Side-chain replacements in a minibinder against a response regulator receiver domain

Our target is a response regulator receiver domain protein, with this sequence: MIKRILIIDDEPDIREATQLCLEIARGWEVLTAGSSAEGLKKAAIEQPDAVLLDVMMPDMDGLATFEQLQANPVTQNIPVILLTAKAQASDRRQFTQFAIAAVITKPYDPLTLADQIDAILED

We start from this 65-residue minibinder: SREAEIRAYRILLKLEYILEHLWDPGVSEEGRKDAQEVLKVAREGVEELKELRRRDAEAEAARNQ

Modelled complex:
């Protein structure tokens, strides 16, 4: 099944590499946003099957973006997968109080990322 | 096809190289530029792969008429 995935990440080269990874692995439709504001708007309009959200963006942290996705009835049911650095992953108590679909530690493995997303969304 | 699978795997290896360099806070300016050039090659490779996959699908459909 072809999925629609929205990537919210402010690093343009990483964002593109992630997009290409998913397109190669599964042929998914990948939407991108370089900022929290752009990402929130696209999530509401495009209704992706999932959001990949970078926690560390300079203008707003990813948890604040996630909270806004959850607060909006239009986007609150879209599964959100956080991309986080190893150090932040060790602080998992911040994440367990949110209805986050999963956390993936950066750097992720391009060879397995799409498989991880499939497994998360099948649950 | 097997050709498409091999090409996809090789591009994914390039993406691994790119991500390892761009996520490293100690990467030099030269290393960052190298990663960006590899990303350009990967982008072009993905477009070629999409076309190969499209042609493979058309050829299979023609055989099954």
């Amino acid at each position: 099944m072809i999925k629609r995935i929205l990537i919210i990440d402010d690093e343009p080269d990483i964002r593109e590499a992630t997009q290409l990874c998913l397109e190669i692995a599964r042929g998914w439709e990948v939407l991108t946003a370089g900022s929290s504001a752009e990402g929130l708007k696209k999530a509401a309009i495009e209704q992706p099957d999932a959001v990949l959200l970078d926690v560390m963006m300079p203008d707003m942290d990813g948890l604040a973006t996630f909270e806004q996705l959850q607060a909006n009835p239009v986007t609150q049911n879209i599964p959100v997968i956080l991309l986080t650095a190893k150090a932040q992953a060790s602080d998992r108590r911040q994440f367990t109080q949110f209805a986050i679909a999963a956390v993936i530690t950066k750097p992720y493995d391009p060879l397995t990322l799409a498989d991880q997303i499939d497994a998360i969304l099948e649950d | 096809s097997r050709e498409a699978e091999i090409r996809a795997y090789r591009i994914l290896l390039k993406l691994e190289y790119i991500l390892e360099h761009l996520w490293d806070p100690g990467v030099s300016e030269e290393g960052r530029k190298d990663a960006q050039e590899v990303l350009k090659v990967a982008r072009e490779g993905v477009e070629e792969l999409k076309e190969l996959r499209r042609r493979d699908a058309e050829a299979e459909a023609a055989r099954n008429q």

Both the structures and the effects on binding are computational predictions that no experiment has tested.

We begin with the binder mutant A42W/L49I, and it ranks far lower than the start. In the second helix, A42 only grazes target L20, while L49 rests on target I24. The mutant has no reliable bound arrangement. Tryptophan may be too bulky here, but we cannot separate the replacements.

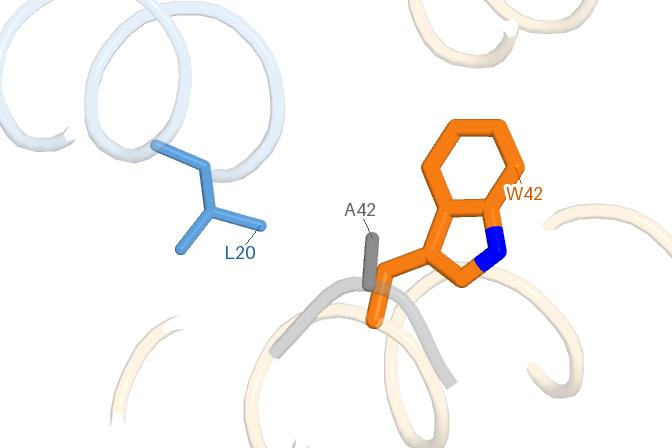
A42W is shown beside target L20, with the old side chain gray, the new one orange and the target's residues blue. Only one of the repeated predictions is pictured each time, with dashes for its possible hydrogen bonds; only those that persist from model to model count as bonds in the text.

Next comes E16R, in the first helix, and the modelled interface improves. The binder's glutamate lies against target P110, near the negative charge of target D109. Arginine forms a salt bridge with D109 and packs against both P110 and target L111, so the likely benefit is repulsion turned into attraction. Binder R32 also gains a salt bridge to target E11. We carry E16R forward.

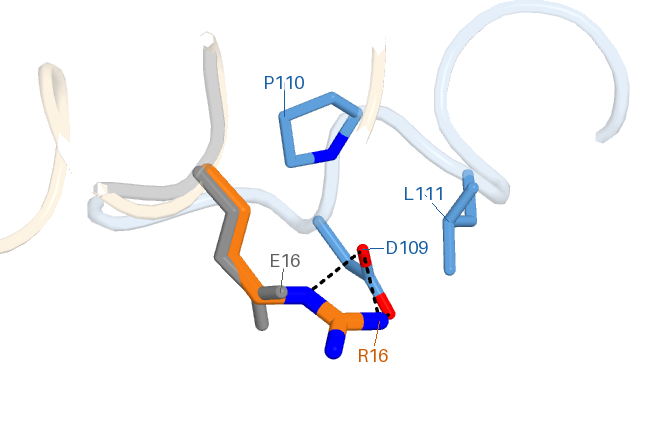
E16R is shown with target D109, P110 and L111.

Adding A8L/W23M gives a mutant that ranks far higher. In the first helix, leucine settles against target I24, which alanine hardly reaches. Methionine meets the same target residues as tryptophan: I14, K106, P107 and Y108. Binder Q36 loses its packing against target D13. Longer reach at position 8 or flexibility at 23 could be responsible, and we keep both replacements.

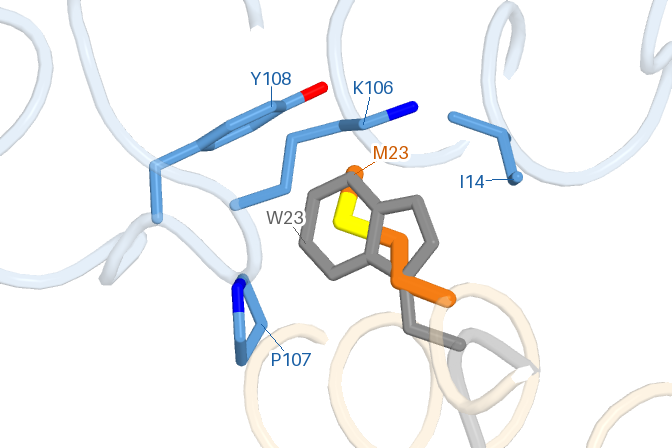
W23M is shown with target I14, K106, P107 and Y108.

With R16F/L19M, the modelled interface deteriorates sharply from the best design so far. Phenylalanine touches target D109 but cannot pair with its charge, and it loses target L111. One helical turn along, methionine gives up leucine's contact with target I14. Binder Y9 and L12 also lose target L111 and C21, respectively, so both charge and packing may contribute.

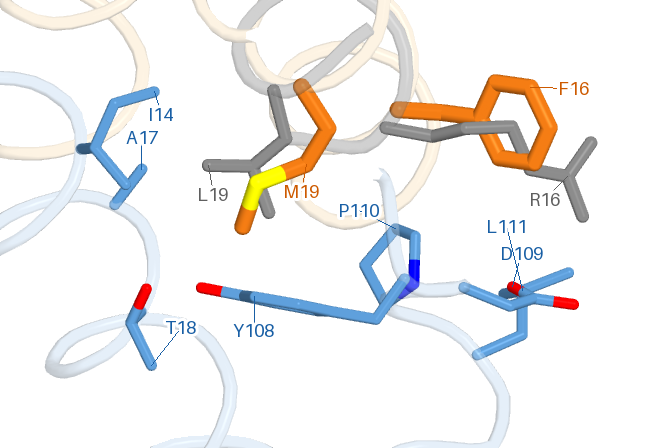
R16F/L19M is shown with target residues including I14, A17, D109 and P110.

R16M/K50N ranks far lower, with no dependable placement on the target. It removes the positive charges that pair with target D109 and E23, though this mutant cannot tell us which loss matters.

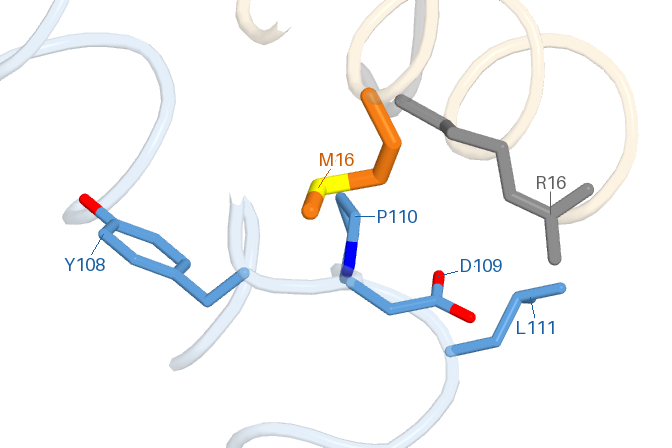
R16M is overlaid on the earlier design's pose, near target Y108, D109, P110 and L111.

Now take L19I/V46W, where the modelled interface deteriorates greatly. Isoleucine, branching closer to the backbone, misses target I14. In the second helix, tryptophan keeps valine's contacts with target L20 and I24 and adds a hydrogen bond to target E23. But binder K50 loses its salt bridge to E23, and binder L12 loses target C21 and P110. A new contact need not mean a better overall fit.

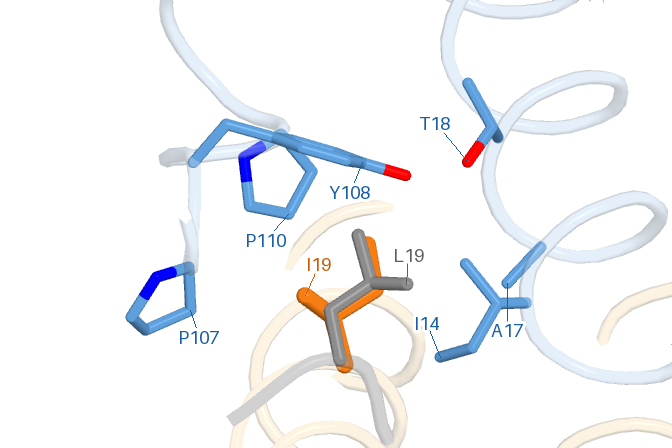
L19I is shown with target residues including I14, A17, Y108 and P110.

R16Y/L49I ranks far lower and yields no convincing complex. Binder L49 only skims target I24 in the best design so far, so suspicion falls on losing arginine's salt bridge to target D109, although neither replacement is isolated.

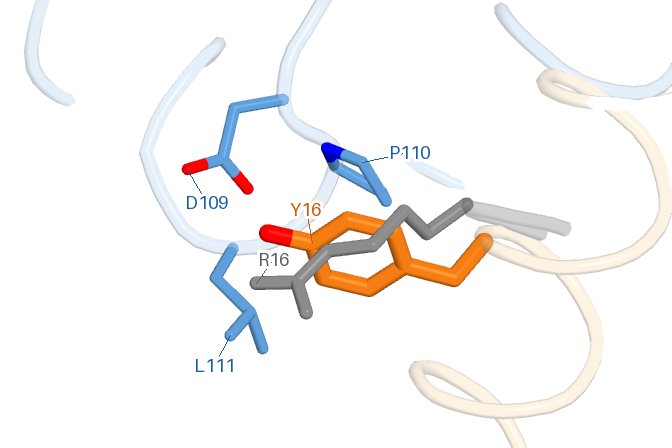
R16Y is shown with target D109, P110 and L111.

The single replacement L39R also ranks far lower. This second-helix leucine lies across target D13, E16 and A17. The acidic neighbours might seem to invite arginine, yet the mutant cannot be placed with confidence. The site may depend on a compact side chain fitting against alanine and the carbon portions of those acids.

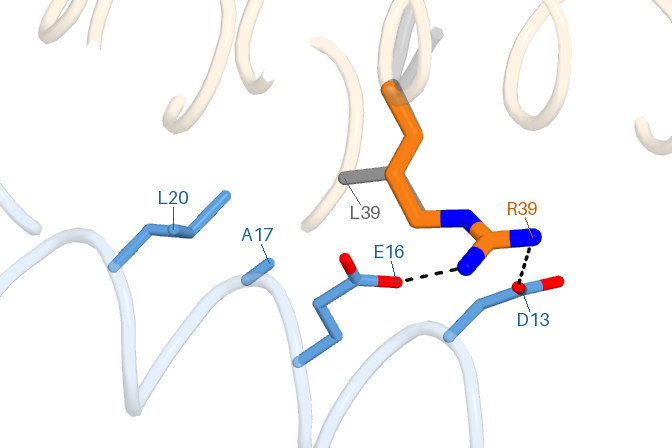
L39R is shown with target D13, E16, A17 and L20.

Under L15E/L19Q, the modelled interface deteriorates severely, leaving no trustworthy arrangement. Binder L15 normally covers target A17, L20, C21 and P110, while binder L19 covers target I14, A17, Y108 and P110. Burying charged or polar groups on this largely nonpolar surface is probably costly, because they must shed their water.

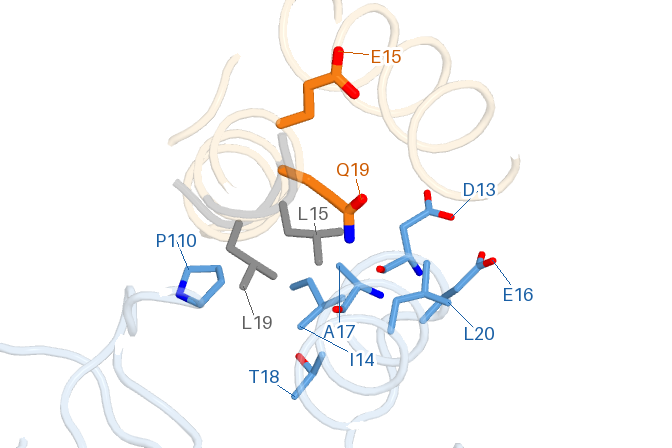
L15E/L19Q is overlaid on the earlier design's pose, near target residues including I14, A17, L20 and P110.

L8F/E20G leaves the ranking about level. Phenylalanine keeps target I24 and reaches target A25, while glycine drops a marginal contact with target P107, and binder Y9 loses target L111. These changes may cancel or simply matter little, and we keep neither replacement.

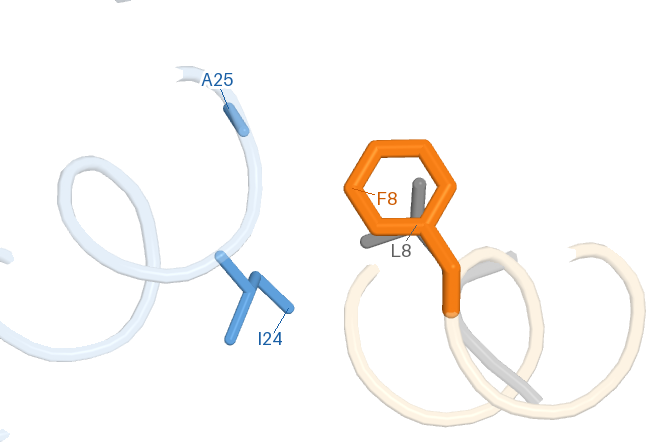
L8F is shown with target I24 and A25.

V46A ranks about the same as the best design so far. Valine sits against target L20 and I24, which alanine only brushes, so that packing seems to contribute little. Valine stays.

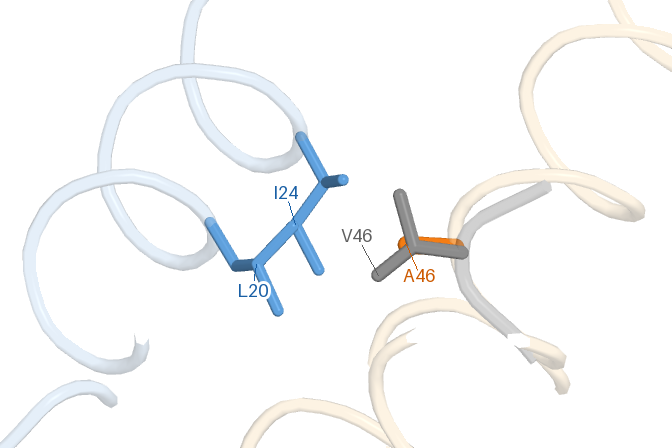
V46A is shown with target L20 and I24.

With L8H, the ranking again holds roughly steady. Histidine leans on target I24 as leucine does, suggesting that this position accepts varied chemistry. We retain leucine.

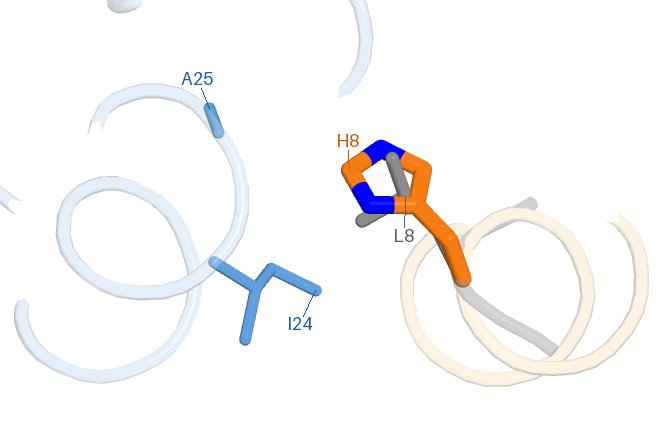
L8H is shown with target I24 and A25.

D56E makes no appreciable difference to the ranking. Neither acid keeps a consistent hold on the target from this part of the second helix. Binder E20 gains packing against target P107 without evident benefit, and aspartate stays.

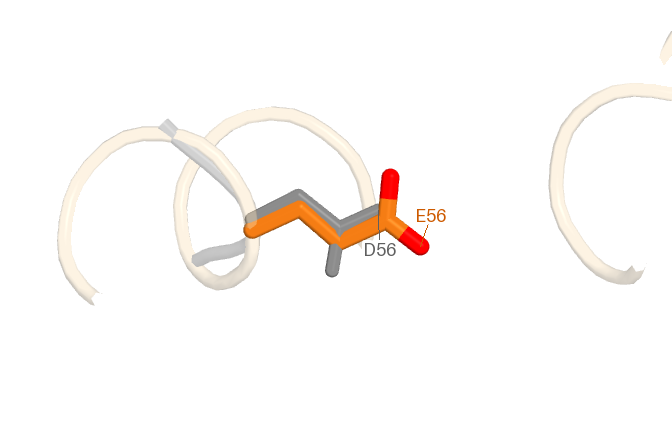
D56E is shown with no target residue near enough to draw.

For L19W/L49F, the modelled interface deteriorates markedly. Tryptophan loses target I14 but reaches target T18, C21 and L113, hydrogen bonding to T18, and phenylalanine firms up the contact with target I24. Meanwhile, binder L12, L15 and R16 lose target C21, P110 and L111, respectively. The added bulk may be displacing its neighbours.

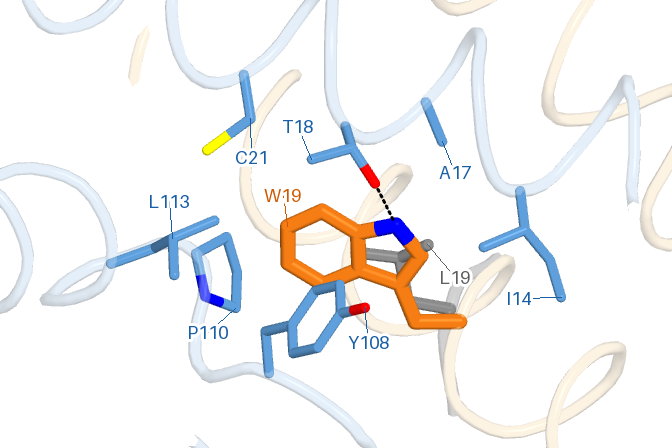
L19W is shown with target residues including I14, T18, C21 and L113.

L39H ranks far lower. Histidine adds a hydrogen bond to target D13 but loses leucine's contact with target A17, and the salt bridge from binder K50 to target E23 disappears. As with arginine, a polar group seems a poor substitute for leucine's nonpolar fit.

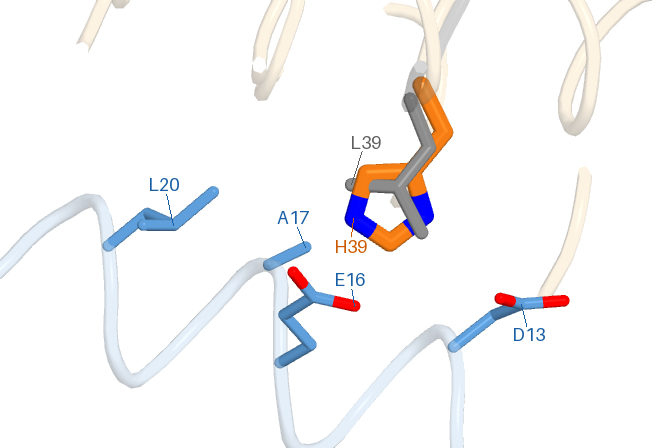
L39H is shown with target D13, E16, A17 and L20.

Turning to L8A/M23F, we find that it ranks lower. Alanine again scarcely reaches target I24, while phenylalanine keeps methionine's partners. This fits the earlier gain from A8L/W23M, but still does not separate reach at position 8 from flexibility at 23.

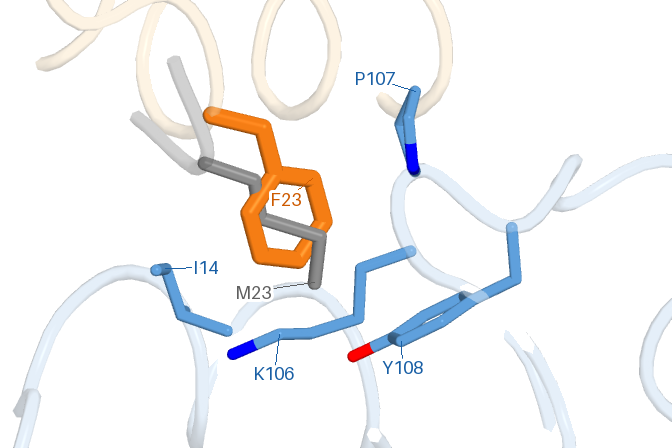
M23F is shown with target I14, K106, P107 and Y108.

L39R/L49M ranks far lower, with no credible bound position. Arginine again replaces the leucine that lies on target D13, E16 and A17. Since L39R alone does comparable damage, we learn little about methionine near target I24.

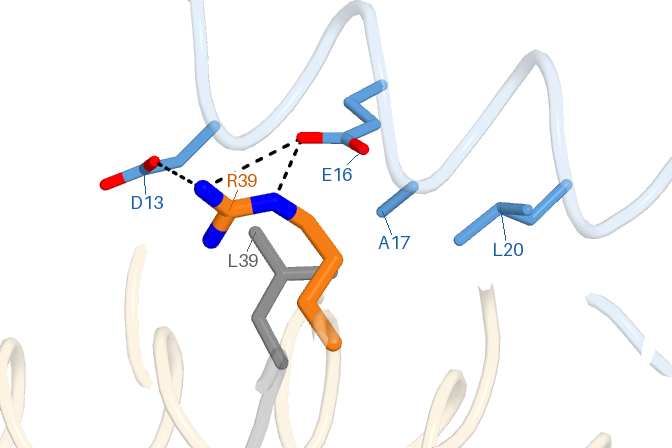
L39R is shown among target D13, E16, A17 and L20.

With G26N/K50M, the modelled interface improves. Binder position 26 lies in a loop and makes no lasting target contact before or after. Methionine trades lysine's salt bridge to target E23 for a faint touch on target I24, and binder E20 gains packing against target P107. These contacts do not readily explain the improvement. We carry both replacements forward.

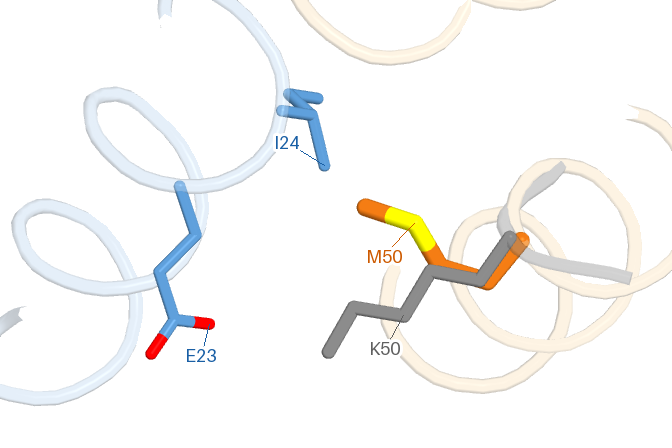
K50M is shown with target E23 and I24.

L22E ranks far lower than this new best design so far, and no reliable complex emerges. In the first helix, leucine rests on target D13 and I14. Glutamate would probably repel the aspartate and cover the isoleucine poorly.

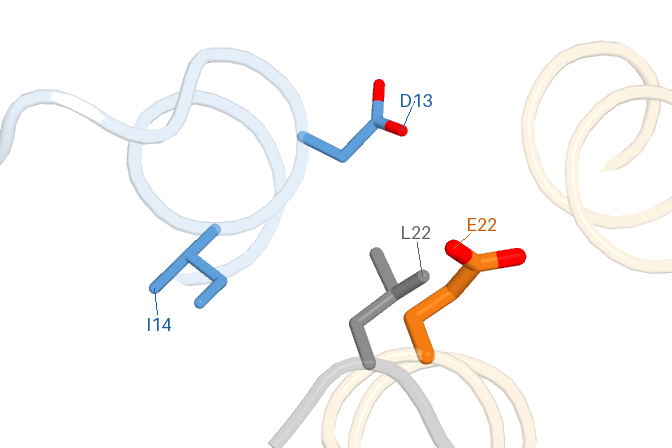
L22E is shown with target D13 and I14.

The best design overall carries A8L/E16R/W23M/G26N/K50M, ranks far higher than the start and has a confidently predicted interface. Here is its sequence: SREAEIRLYRILLKLRYILEHLMDPNVSEEGRKDAQEVLKVAREGVEELMELRRRDAEAEAARNQ

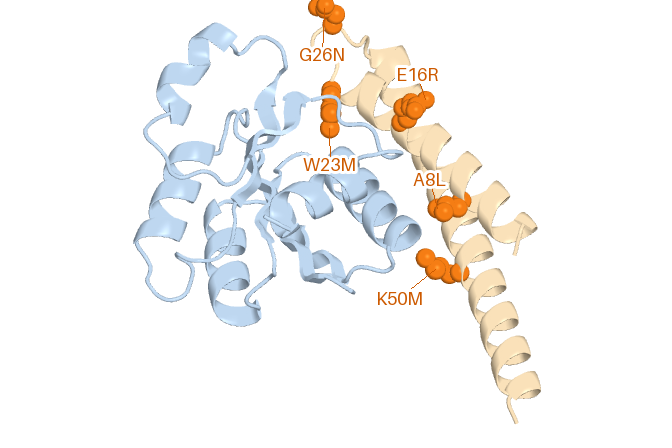
The whole final complex is shown with the target pale blue, the binder pale orange and the side chains that differ from the start as orange spheres.

So what does this target want? The predictions favor a nonpolar face on the binder's first helix, with L12, L15, L19 and L22 spanning target I14, A17, L20, C21, I24 and the loop around P110. Beside it, they favor arginine at binder position 16, opposite target D109, and on the second helix, leucine at 39. Binder L8 and M23 are favored as a pair, as are N26 and M50, so the salt bridge to target E23 appears dispensable. Binder position 8 also tolerates histidine, and 46 tolerates alanine.

The predictions argue against acids facing target D109 or D13, and against arginine or histidine at binder position 39. They also caution against polar groups at 15 and 19 and tryptophan at 19, 42 or 46, though that evidence comes from paired replacements. Every mutant that alters binder L19 ranks far lower, so leucine remains the best-supported choice there.